Scientist: I have two sequences to start from, a target and a 64-residue minibinder. The target is a two-component system response regulator from an Omnitrophica bacterium, possibly just one domain of it.
Target: MLMNGDVKKAKISVIDDEKDLVEALKDFLEPRNFTVSFAYDGRSGLEIIRKEKPDVVLLDIAMPDIDGRDVLVELKNNDDTKDIPVIMLTCKSAQVEIDYGMELGASAYITKPYESPHLLRQIAHVLDEKRSEDFKEKQ
Starting binder: SEEEFYASFTKEDLDALNRIVTGIENALRNPDAGLSPEERRIAQRLADILNVIFEKAWFARRAQ

Predicted starting complex, target first:
């Protein structure tokens, strides 16, 4: 059994042009021992992700400069970011849109409006899947 | 202890708990789910309780 006294805060990057949503996410996540970085458009989002190397990205599709699905493709096409799990946050609830995003490499989809506890469970699940993969690789 | 209890949840336990809570939330969002007002109140309380348990267990596991 590993000693867990030095567990780091999980890092979350939020990429969404809705400033009130981003602020609400910070207010929900930071008290729960997450480190949150954010950007309000796709270009700034790509830069902050490369800088912060987050454990998970929350990514909106509808942004003013770049479609979030194109951001997802960019992340999955670069070796330094392709392994970062991405949860899409979107108003697009049609199953065809969700299936397309999963084919592009999203780890999960959460449709707006969402409840904060459900978001937390999805973040937790995505982080647990990564932790299980890391443990398995060390065997 | 309370910490040991929450830390004892496995990943599989949390995955199952997540599915259970999601099912309750889906039923609550569906006006045609056939739930009485009393059933909706209890289902909401159950979801609230289970979300607290999920959060505590998840963080307790990470502290291990």
């Amino acid at each position: 059994m590993l000693m867990n006294g030095d567990v780091k805060k999980a890092k979350i990057s939020v990429i969404d042009d809705e400033k009130d949503l981003v602020e609400a996410l910070k207010d929900f996540l930071e008290p729960r021992n997450f480190t949150v970085s954010f950007a309000y458009d796709g270009r700034s989002g790509l830069e902050i992700i490369r800088k912060e190397k987050p454990d998970v990205v929350l990514l909106d599709i509808a942004m003013p400069d770049i479609d979030g699905r194109d951001v997802l493709v960019e992340l999955k096409n670069n070796d330094d970011t392709k392994d970062i799990p991405v949860i899409m946050l979107t108003c697009k609830s049609a199953q065809v849109e969700i299936d397309y995003g999963m084919e592009l490499g999203a780890s999960a989809y959460i449709t707006k409006p969402y409840e904060s506890p459900h978001l937390l469970r999805q973040i937790a699940h995505v982080l647990d899947e990564k932790r299980s993969e890391d443990f398995k690789e060390k065997q | 202890s309370e910490e040991e209890f929450y830390a004892s949840f496995t990943k599989e336990d949390l995955d199952a708990l997540n599915r259970i809570v999601t099912g309750i939330e889906n039923a609550l969002r569906n006006p045609d789910a056939g739930l009485s007002p009393e059933e909706r109140r209890i289902a909401q309380r159950l979801a609230d309780i289970l979300n607290v348990i999920f959060e505590k267990a998840w963080f307790a596991r990470r502290a291990q």
Where does the binder sit?

Colleague: Mostly along the target's helix from Pro117 to Ser132, reaching over to Arg32 and Phe34 in a loop. That surface mixes greasy patches with charge: Arg121 and Arg131 are positive, Asp128 and Glu129 negative. The binder uses its second helix, including Lys11, Asp15, Asn18 and Glu25, and its third, including Asn51, Phe54, Glu55, Trp58 and Phe59. Everything here, structures and outcomes alike, is computed by a prediction model; no experiment has tested it. A mutant becomes the baseline only if it is predicted to bind better.

Scientist: Take a double mutant first, Trp58 to Phe with Phe59 to Gln. In the baseline, Trp58 packs against the target's Phe34, Ala124, Leu127 and Asp128 and hydrogen-bonds to Asp128, while Phe59 covers Arg32 and Phe34. What happens?

Colleague: The pair is predicted to weaken binding greatly, so the baseline stays. The model finds no reliable placement for this mutant, so there are no new contacts to read. Losing aromatic surface probably matters, but the two mutations can't be separated.

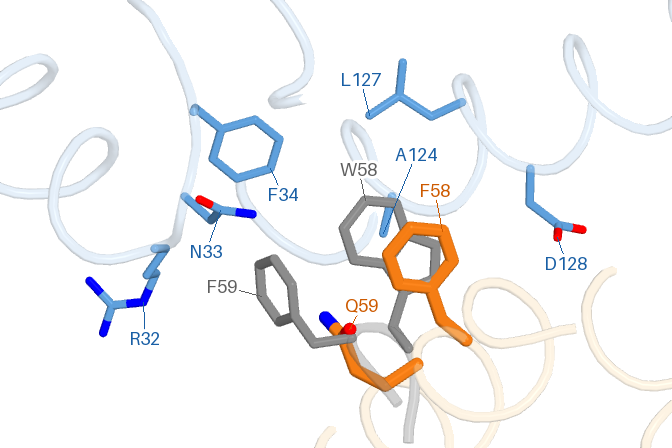
Close-up of Trp58 to Phe and Phe59 to Gln, old side chains gray and new ones orange, with target residues including Arg32, Phe34, Ala124, Leu127 and Asp128 in blue. Throughout, dashed lines are the polar contacts of just the one model drawn; the discussion ignores those that don't recur across predictions.

Scientist: Next, Glu25 to Tyr on helix 2. Glu25 forms a salt bridge with the target's Arg121. Does an aromatic ring do as well?

Colleague: It is expected to hurt, though not drastically. Tyr25 packs on Glu115 and Arg121 of the target, but the salt bridge is gone. In this baseline, the new packing may not repay the lost charge pairing.

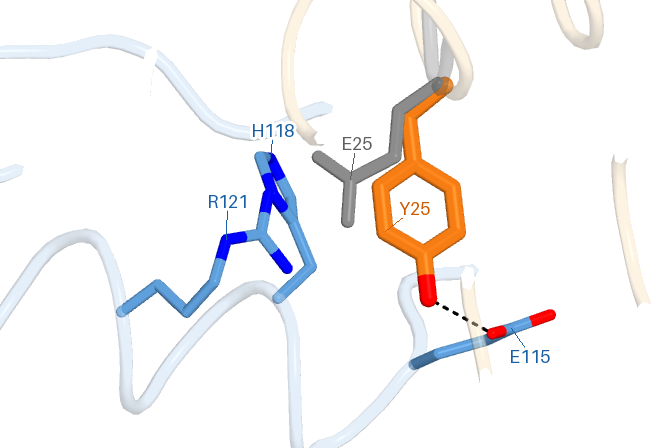
Close-up of Glu25 to Tyr, the old binder laid onto the new pose, with the target's Glu115, His118 and Arg121.

Scientist: What about Phe54 to Met, on helix 3? Phe54 lies against the target's Arg121 and Ala124.

Colleague: This mutation is predicted to weaken binding by a wide margin. The model can't place the mutant with confidence. Methionine is also greasy, so the likely loss is the flat aromatic ring.

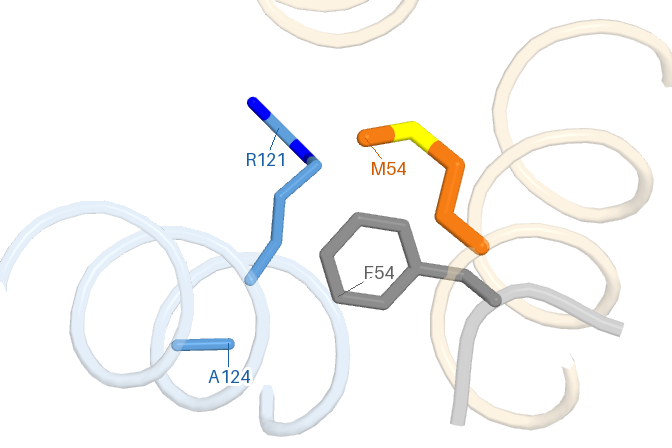
Close-up of Phe54 to Met, with the target's Arg121 and Ala124.

Scientist: Then Leu14 to Tyr. Leu14 only grazes the target's Asp128, so there seems to be contact to gain.

Colleague: There is, yet the mutant is expected to hurt. Tyr14 packs on Asp128 and hydrogen-bonds to it, but Lys11 no longer packs there and Asp15 loses its hydrogen bond to the target's His125. The larger side chain probably disturbs its neighbors.

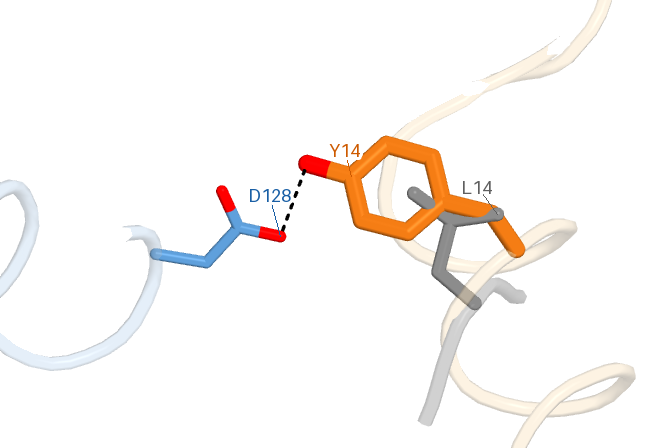
Close-up of Leu14 to Tyr, with the target's Asp128.

Scientist: Back to position 54, with Phe54 to Asn. The baseline still has the phenylalanine against Arg121 and Ala124.

Colleague: Binding is predicted to weaken greatly. Again no dependable pose emerges. Asparagine is small and polar, likely a poor substitute for a ring that covers Ala124.

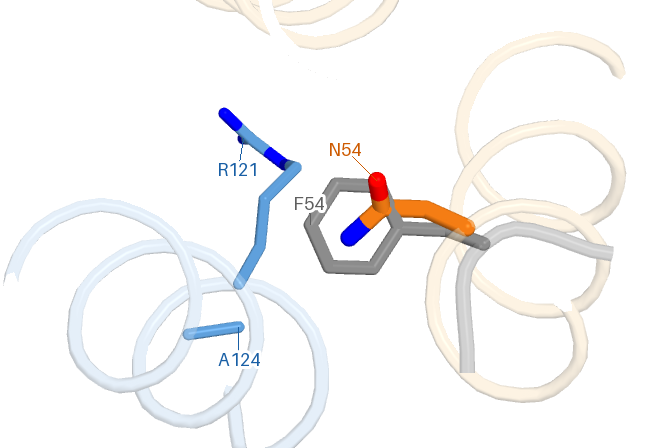
Close-up of Phe54 to Asn, with the target's Arg121 and Ala124.

Scientist: Another double mutant: Asp15 to Leu with Glu55 to Arg. Asp15 hydrogen-bonds to the target's His125, though it sits near the like-charged Glu129. Glu55 packs on Arg32 and Leu120 and forms a salt bridge with Arg32.

Colleague: Together they are expected to hurt badly, and the model gives no trustworthy position for either new side chain. Arginine at 55 would bring positive charge towards the positive Arg32, a plausible problem, but the pair doesn't show which mutation costs more.

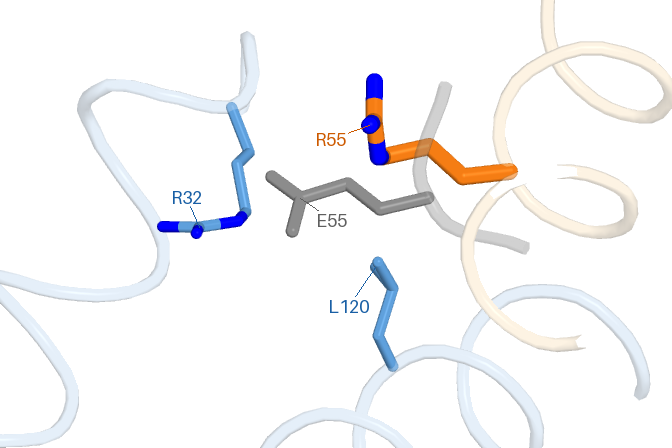
Close-up of Glu55 to Arg, with the target's Arg32 and Leu120.

Scientist: So try position 55 alone, Glu55 to Ala. That removes the partner of the target's Arg32 without adding an opposing charge.

Colleague: Even so, this mutant is predicted to weaken binding severely, and its pose is too uncertain to interpret. Alanine has neither the negative charge nor the length of glutamate, so the Arg32 salt bridge is probably worth a lot.

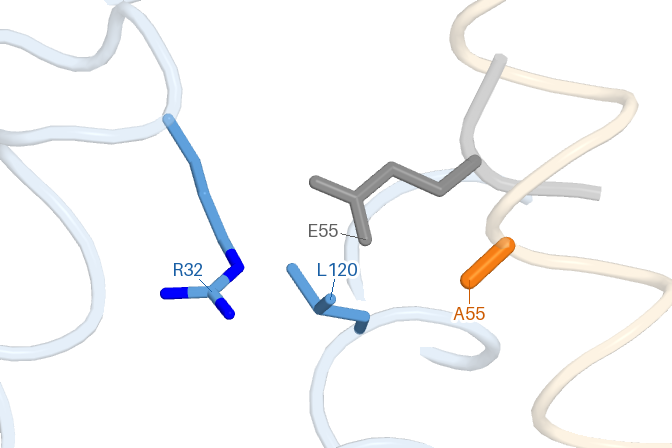
Close-up of Glu55 to Ala, with the target's Arg32 and Leu120.

Scientist: Now Asp15 to Arg with Phe54 to Trp. In the baseline, Asp15 bonds to His125 and Phe54 packs on Arg121 and Ala124.

Colleague: The combination is expected to hurt, to a moderate degree. Trp54 keeps the packing on Arg121 and Ala124, but Arg15 finds no lasting contact. Lys11 loses its packing on Asp128 and its salt bridge with Glu129, and Asn18 no longer packs on Arg121. The blame can't be assigned from this mutant alone.

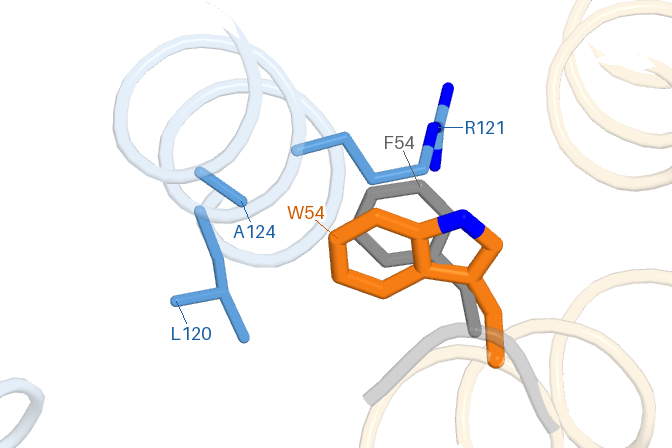
Close-up of Phe54 to Trp, from the mutant that also carries Asp15 to Arg, with the target's Leu120, Arg121 and Ala124.

Scientist: Then Phe54 to Trp by itself, with Asp15 left in place?

Colleague: It is still predicted to weaken binding. Trp54 touches the same two target residues, yet Lys11 again loses Asp128 and Glu129, and Asp15 loses His125. The bulkier ring may push helix 2 out of its best position.

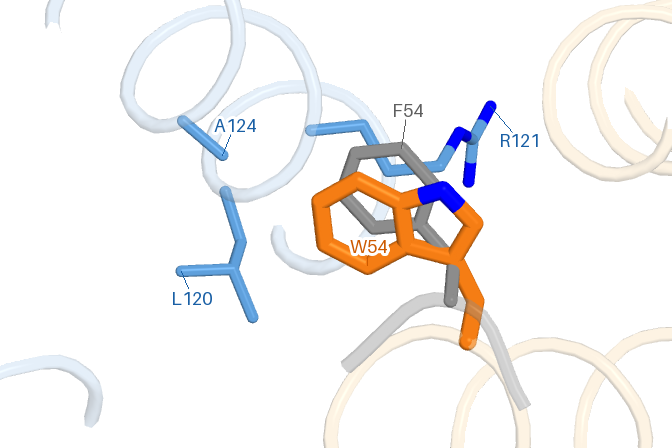
Close-up of Phe54 to Trp alone, with the target's Leu120, Arg121 and Ala124.

Scientist: How about Trp58 to Asn, leaving Phe59 alone? Trp58 covers Phe34, Ala124, Leu127 and Asp128, with a hydrogen bond to Asp128.

Colleague: A large loss is predicted, with no pose worth reading. Asparagine can still hydrogen-bond, so the missing piece is probably the broad aromatic surface.

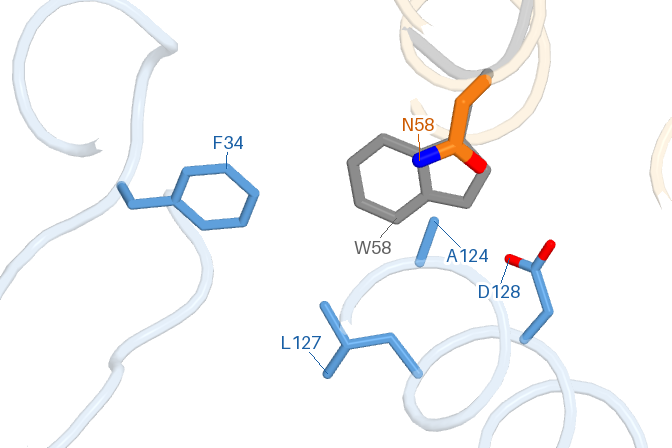
Close-up of Trp58 to Asn, the mutant laid onto the earlier design's pose, with the target's Phe34, Ala124, Leu127 and Asp128.

Scientist: Consider Ala47 to Lys, on helix 3. Ala47 makes no steady contact with the target.

Colleague: This one is predicted to strengthen binding, and Lys47 joins the baseline. It forms a salt bridge with the target's Glu115, a natural match of opposite charges. Elsewhere, Glu25 now packs on His118 and Arg61 pairs with Asp128.

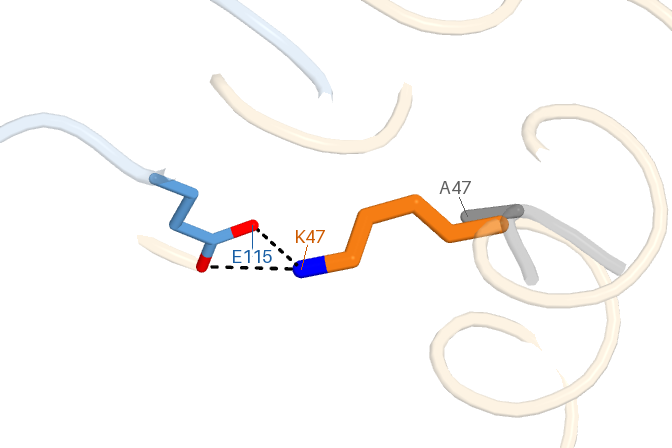
Close-up of Ala47 to Lys, with the target's Glu115.

Scientist: On that new baseline, Glu3 to Asn with Phe54 to Met. Glu3, on helix 1, has no steady contact; Phe54 still packs on Arg121 and Ala124.

Colleague: The pair is expected to hurt badly, and neither side chain can be placed reliably. Phe54 to Met does similar damage alone in the starting design, so it is a likely contributor, though this mutant doesn't isolate it.

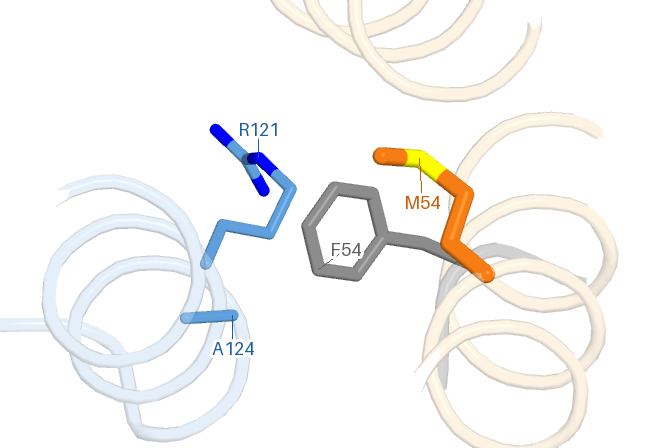
Close-up of Phe54 to Met, from the mutant that also carries Glu3 to Asn, with the target's Arg121 and Ala124.

Scientist: Could position 47 take a ring instead? That is Lys47 to Tyr, replacing the partner of the target's Glu115.

Colleague: Binding is predicted to weaken sharply. Tyr47 merely brushes Glu115, Pro117, His118 and Arg121, and Asp15 loses its bond to His125. A neutral side chain can't replace the salt bridge, which probably explains part of the drop.

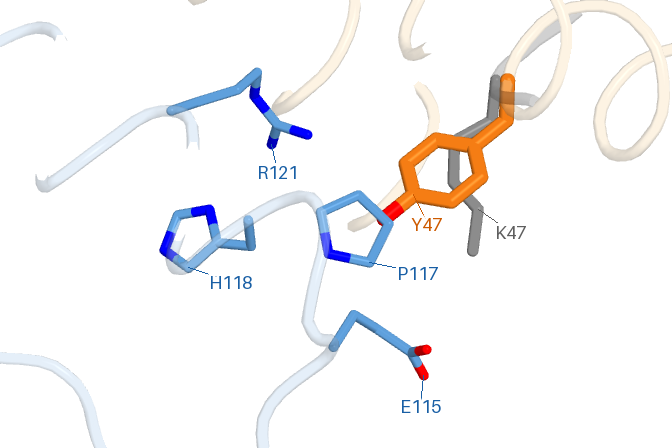
Close-up of Lys47 to Tyr, with the target's Glu115, Pro117, His118 and Arg121.

Scientist: Let me revisit Glu25 to Tyr, now with Lys47 present. Here Glu25 pairs with Arg121 and both packs on and hydrogen-bonds to His118, but it also lies near the like-charged Glu115.

Colleague: This time the mutation is predicted to strengthen binding, so Tyr25 enters the baseline. It packs on Glu115 and His118. Asn18 gains a hydrogen bond to Gln122, Thr22 packs on His118, and Arg29 bonds to Thr111, while Arg61 lets go of Asp128. Removing a negative charge from beside Glu115 may help, but the contacts don't fully explain why the same swap hurts without Lys47.

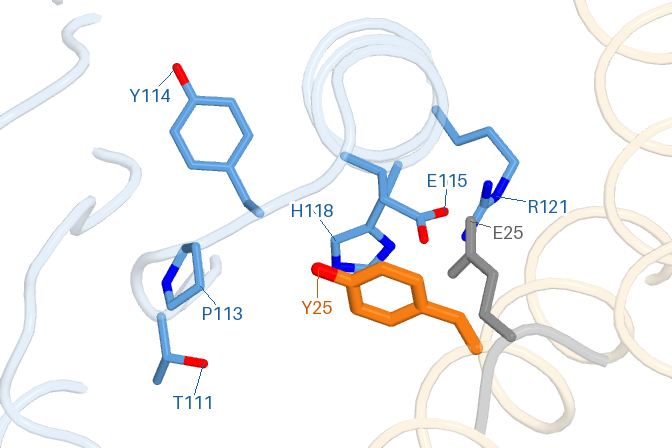
Close-up of Glu25 to Tyr in the Lys47 background, with target residues including Thr111, Glu115, His118 and Arg121.

Scientist: Next, Val21 to Ala with Arg62 to Met. Val21 packs on the target's Arg121; Arg62 sits near Arg131, positive beside positive.

Colleague: The pair is expected to help, and both mutations are carried forward. Ala21 still packs on Arg121, and Met62 now packs on Arg131. Relief of the charge clash at 62 is a reasonable guess, but the two are never tested apart.

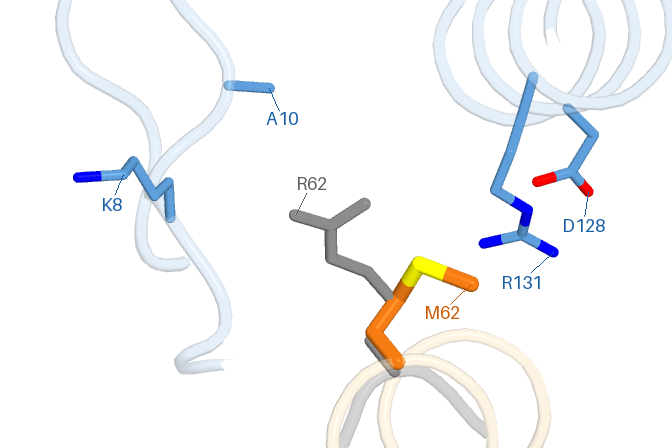
Close-up of Arg62 to Met, from the mutant that also carries Val21 to Ala, with target residues including Asp128 and Arg131.

Scientist: Does position 62 need to be greasy? Try Met62 to Gln, replacing the packing on Arg131.

Colleague: Binding is predicted to stay about the same, so the baseline keeps Met62. Gln62 trades the packing for a hydrogen bond to Arg131. Both side chains are uncharged, which may be why both are tolerated.

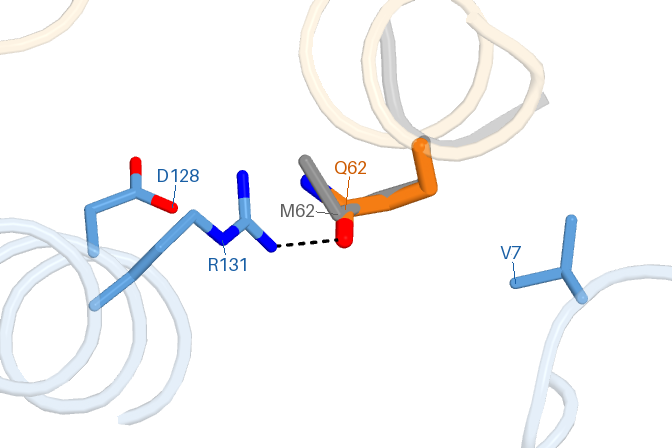
Close-up of Met62 to Gln, with the target's Val7, Asp128 and Arg131.

Scientist: And Tyr25 to Lys? Tyr25 packs on Glu115 and His118, and its side chain hydrogen-bonds to the backbone of Glu115. Lysine would put a positive charge near that glutamate.

Colleague: Even so, the mutant is predicted to weaken binding greatly. Lys25 still packs on Glu115 and His118, but the backbone hydrogen bond goes, as do Thr22's contacts with His118 and Gln122 and Arg29's bond to Thr111. Opposite charge apparently doesn't make up for the tyrosine.

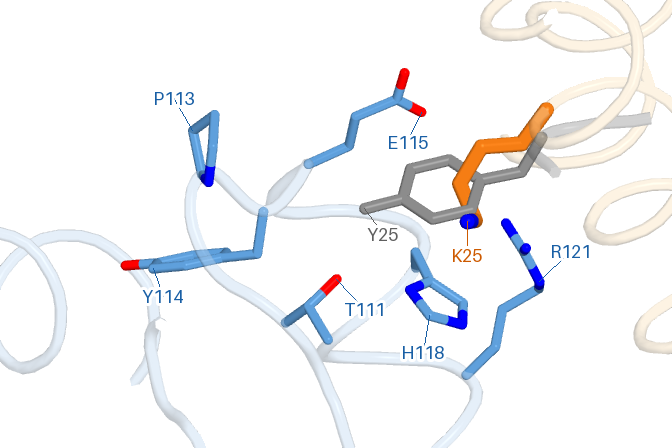
Close-up of Tyr25 to Lys, with target residues including Thr111, Glu115, His118 and Arg121.

Scientist: What of Tyr25 to Leu with Met62 to Lys? The baseline has Tyr25 on Glu115 and His118, and Met62 on Arg131.

Colleague: Together they are expected to hurt severely. Leu25 keeps the packing but not the hydrogen bond, and the same Thr22 and Arg29 contacts disappear. Lys62 puts positive charge back beside Arg131. Either change could contribute; the pair doesn't say how much.

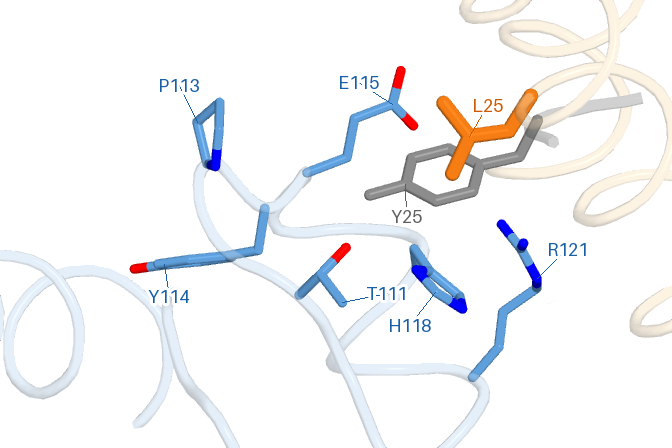
Close-up of Tyr25 to Leu, from the mutant that also carries Met62 to Lys, with target residues including Thr111, Glu115, His118 and Arg121.

Scientist: Which design comes out best overall?

Colleague: The baseline with Val21 to Ala, Glu25 to Tyr, Ala47 to Lys and Arg62 to Met. It is predicted to bind far more strongly than the starting design, with a confidently modelled interface.
Best design: SEEEFYASFTKEDLDALNRIATGIYNALRNPDAGLSPEERRIAQRLKDILNVIFEKAWFARMAQ

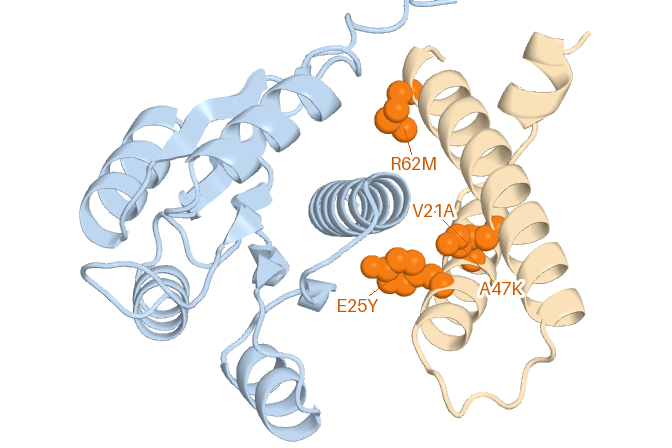
The whole final complex, target pale blue and binder pale orange, with the side chains that differ from the start shown as orange spheres.

Scientist: So what does this target want from a binder?

Colleague: The predictions favor aromatic side chains at the core of helix 3. Position 54 wants phenylalanine: methionine and asparagine lose badly, and tryptophan loses less. Position 58 favors tryptophan; asparagine fails alone, while phenylalanine is tried only alongside the Phe59 change, so its own effect is open.

Charge must match locally. Glutamate at 55 suits Arg32, and even alanine there is costly. Lysine at 47 suits Glu115, where tyrosine does poorly. At 62, beside Arg131, uncharged methionine or glutamine looks suitable; the case against positive charge there rests on paired mutations.

Position 25 depends on its surroundings. Tyrosine is favored once Lys47 is present, but not in the starting design. With Lys47 in place, lysine is much worse, and leucine looks poor too, though only in a pair.

Avoid judging a mutation by its own new contacts. Tyrosine at 14 and tryptophan at 54 both touch the target, yet contacts from Lys11 and Asp15 are lost and binding is predicted to suffer. Asp15 itself changes only in pairs, so its worth stays unsettled, as does the separate effect of alanine at 21.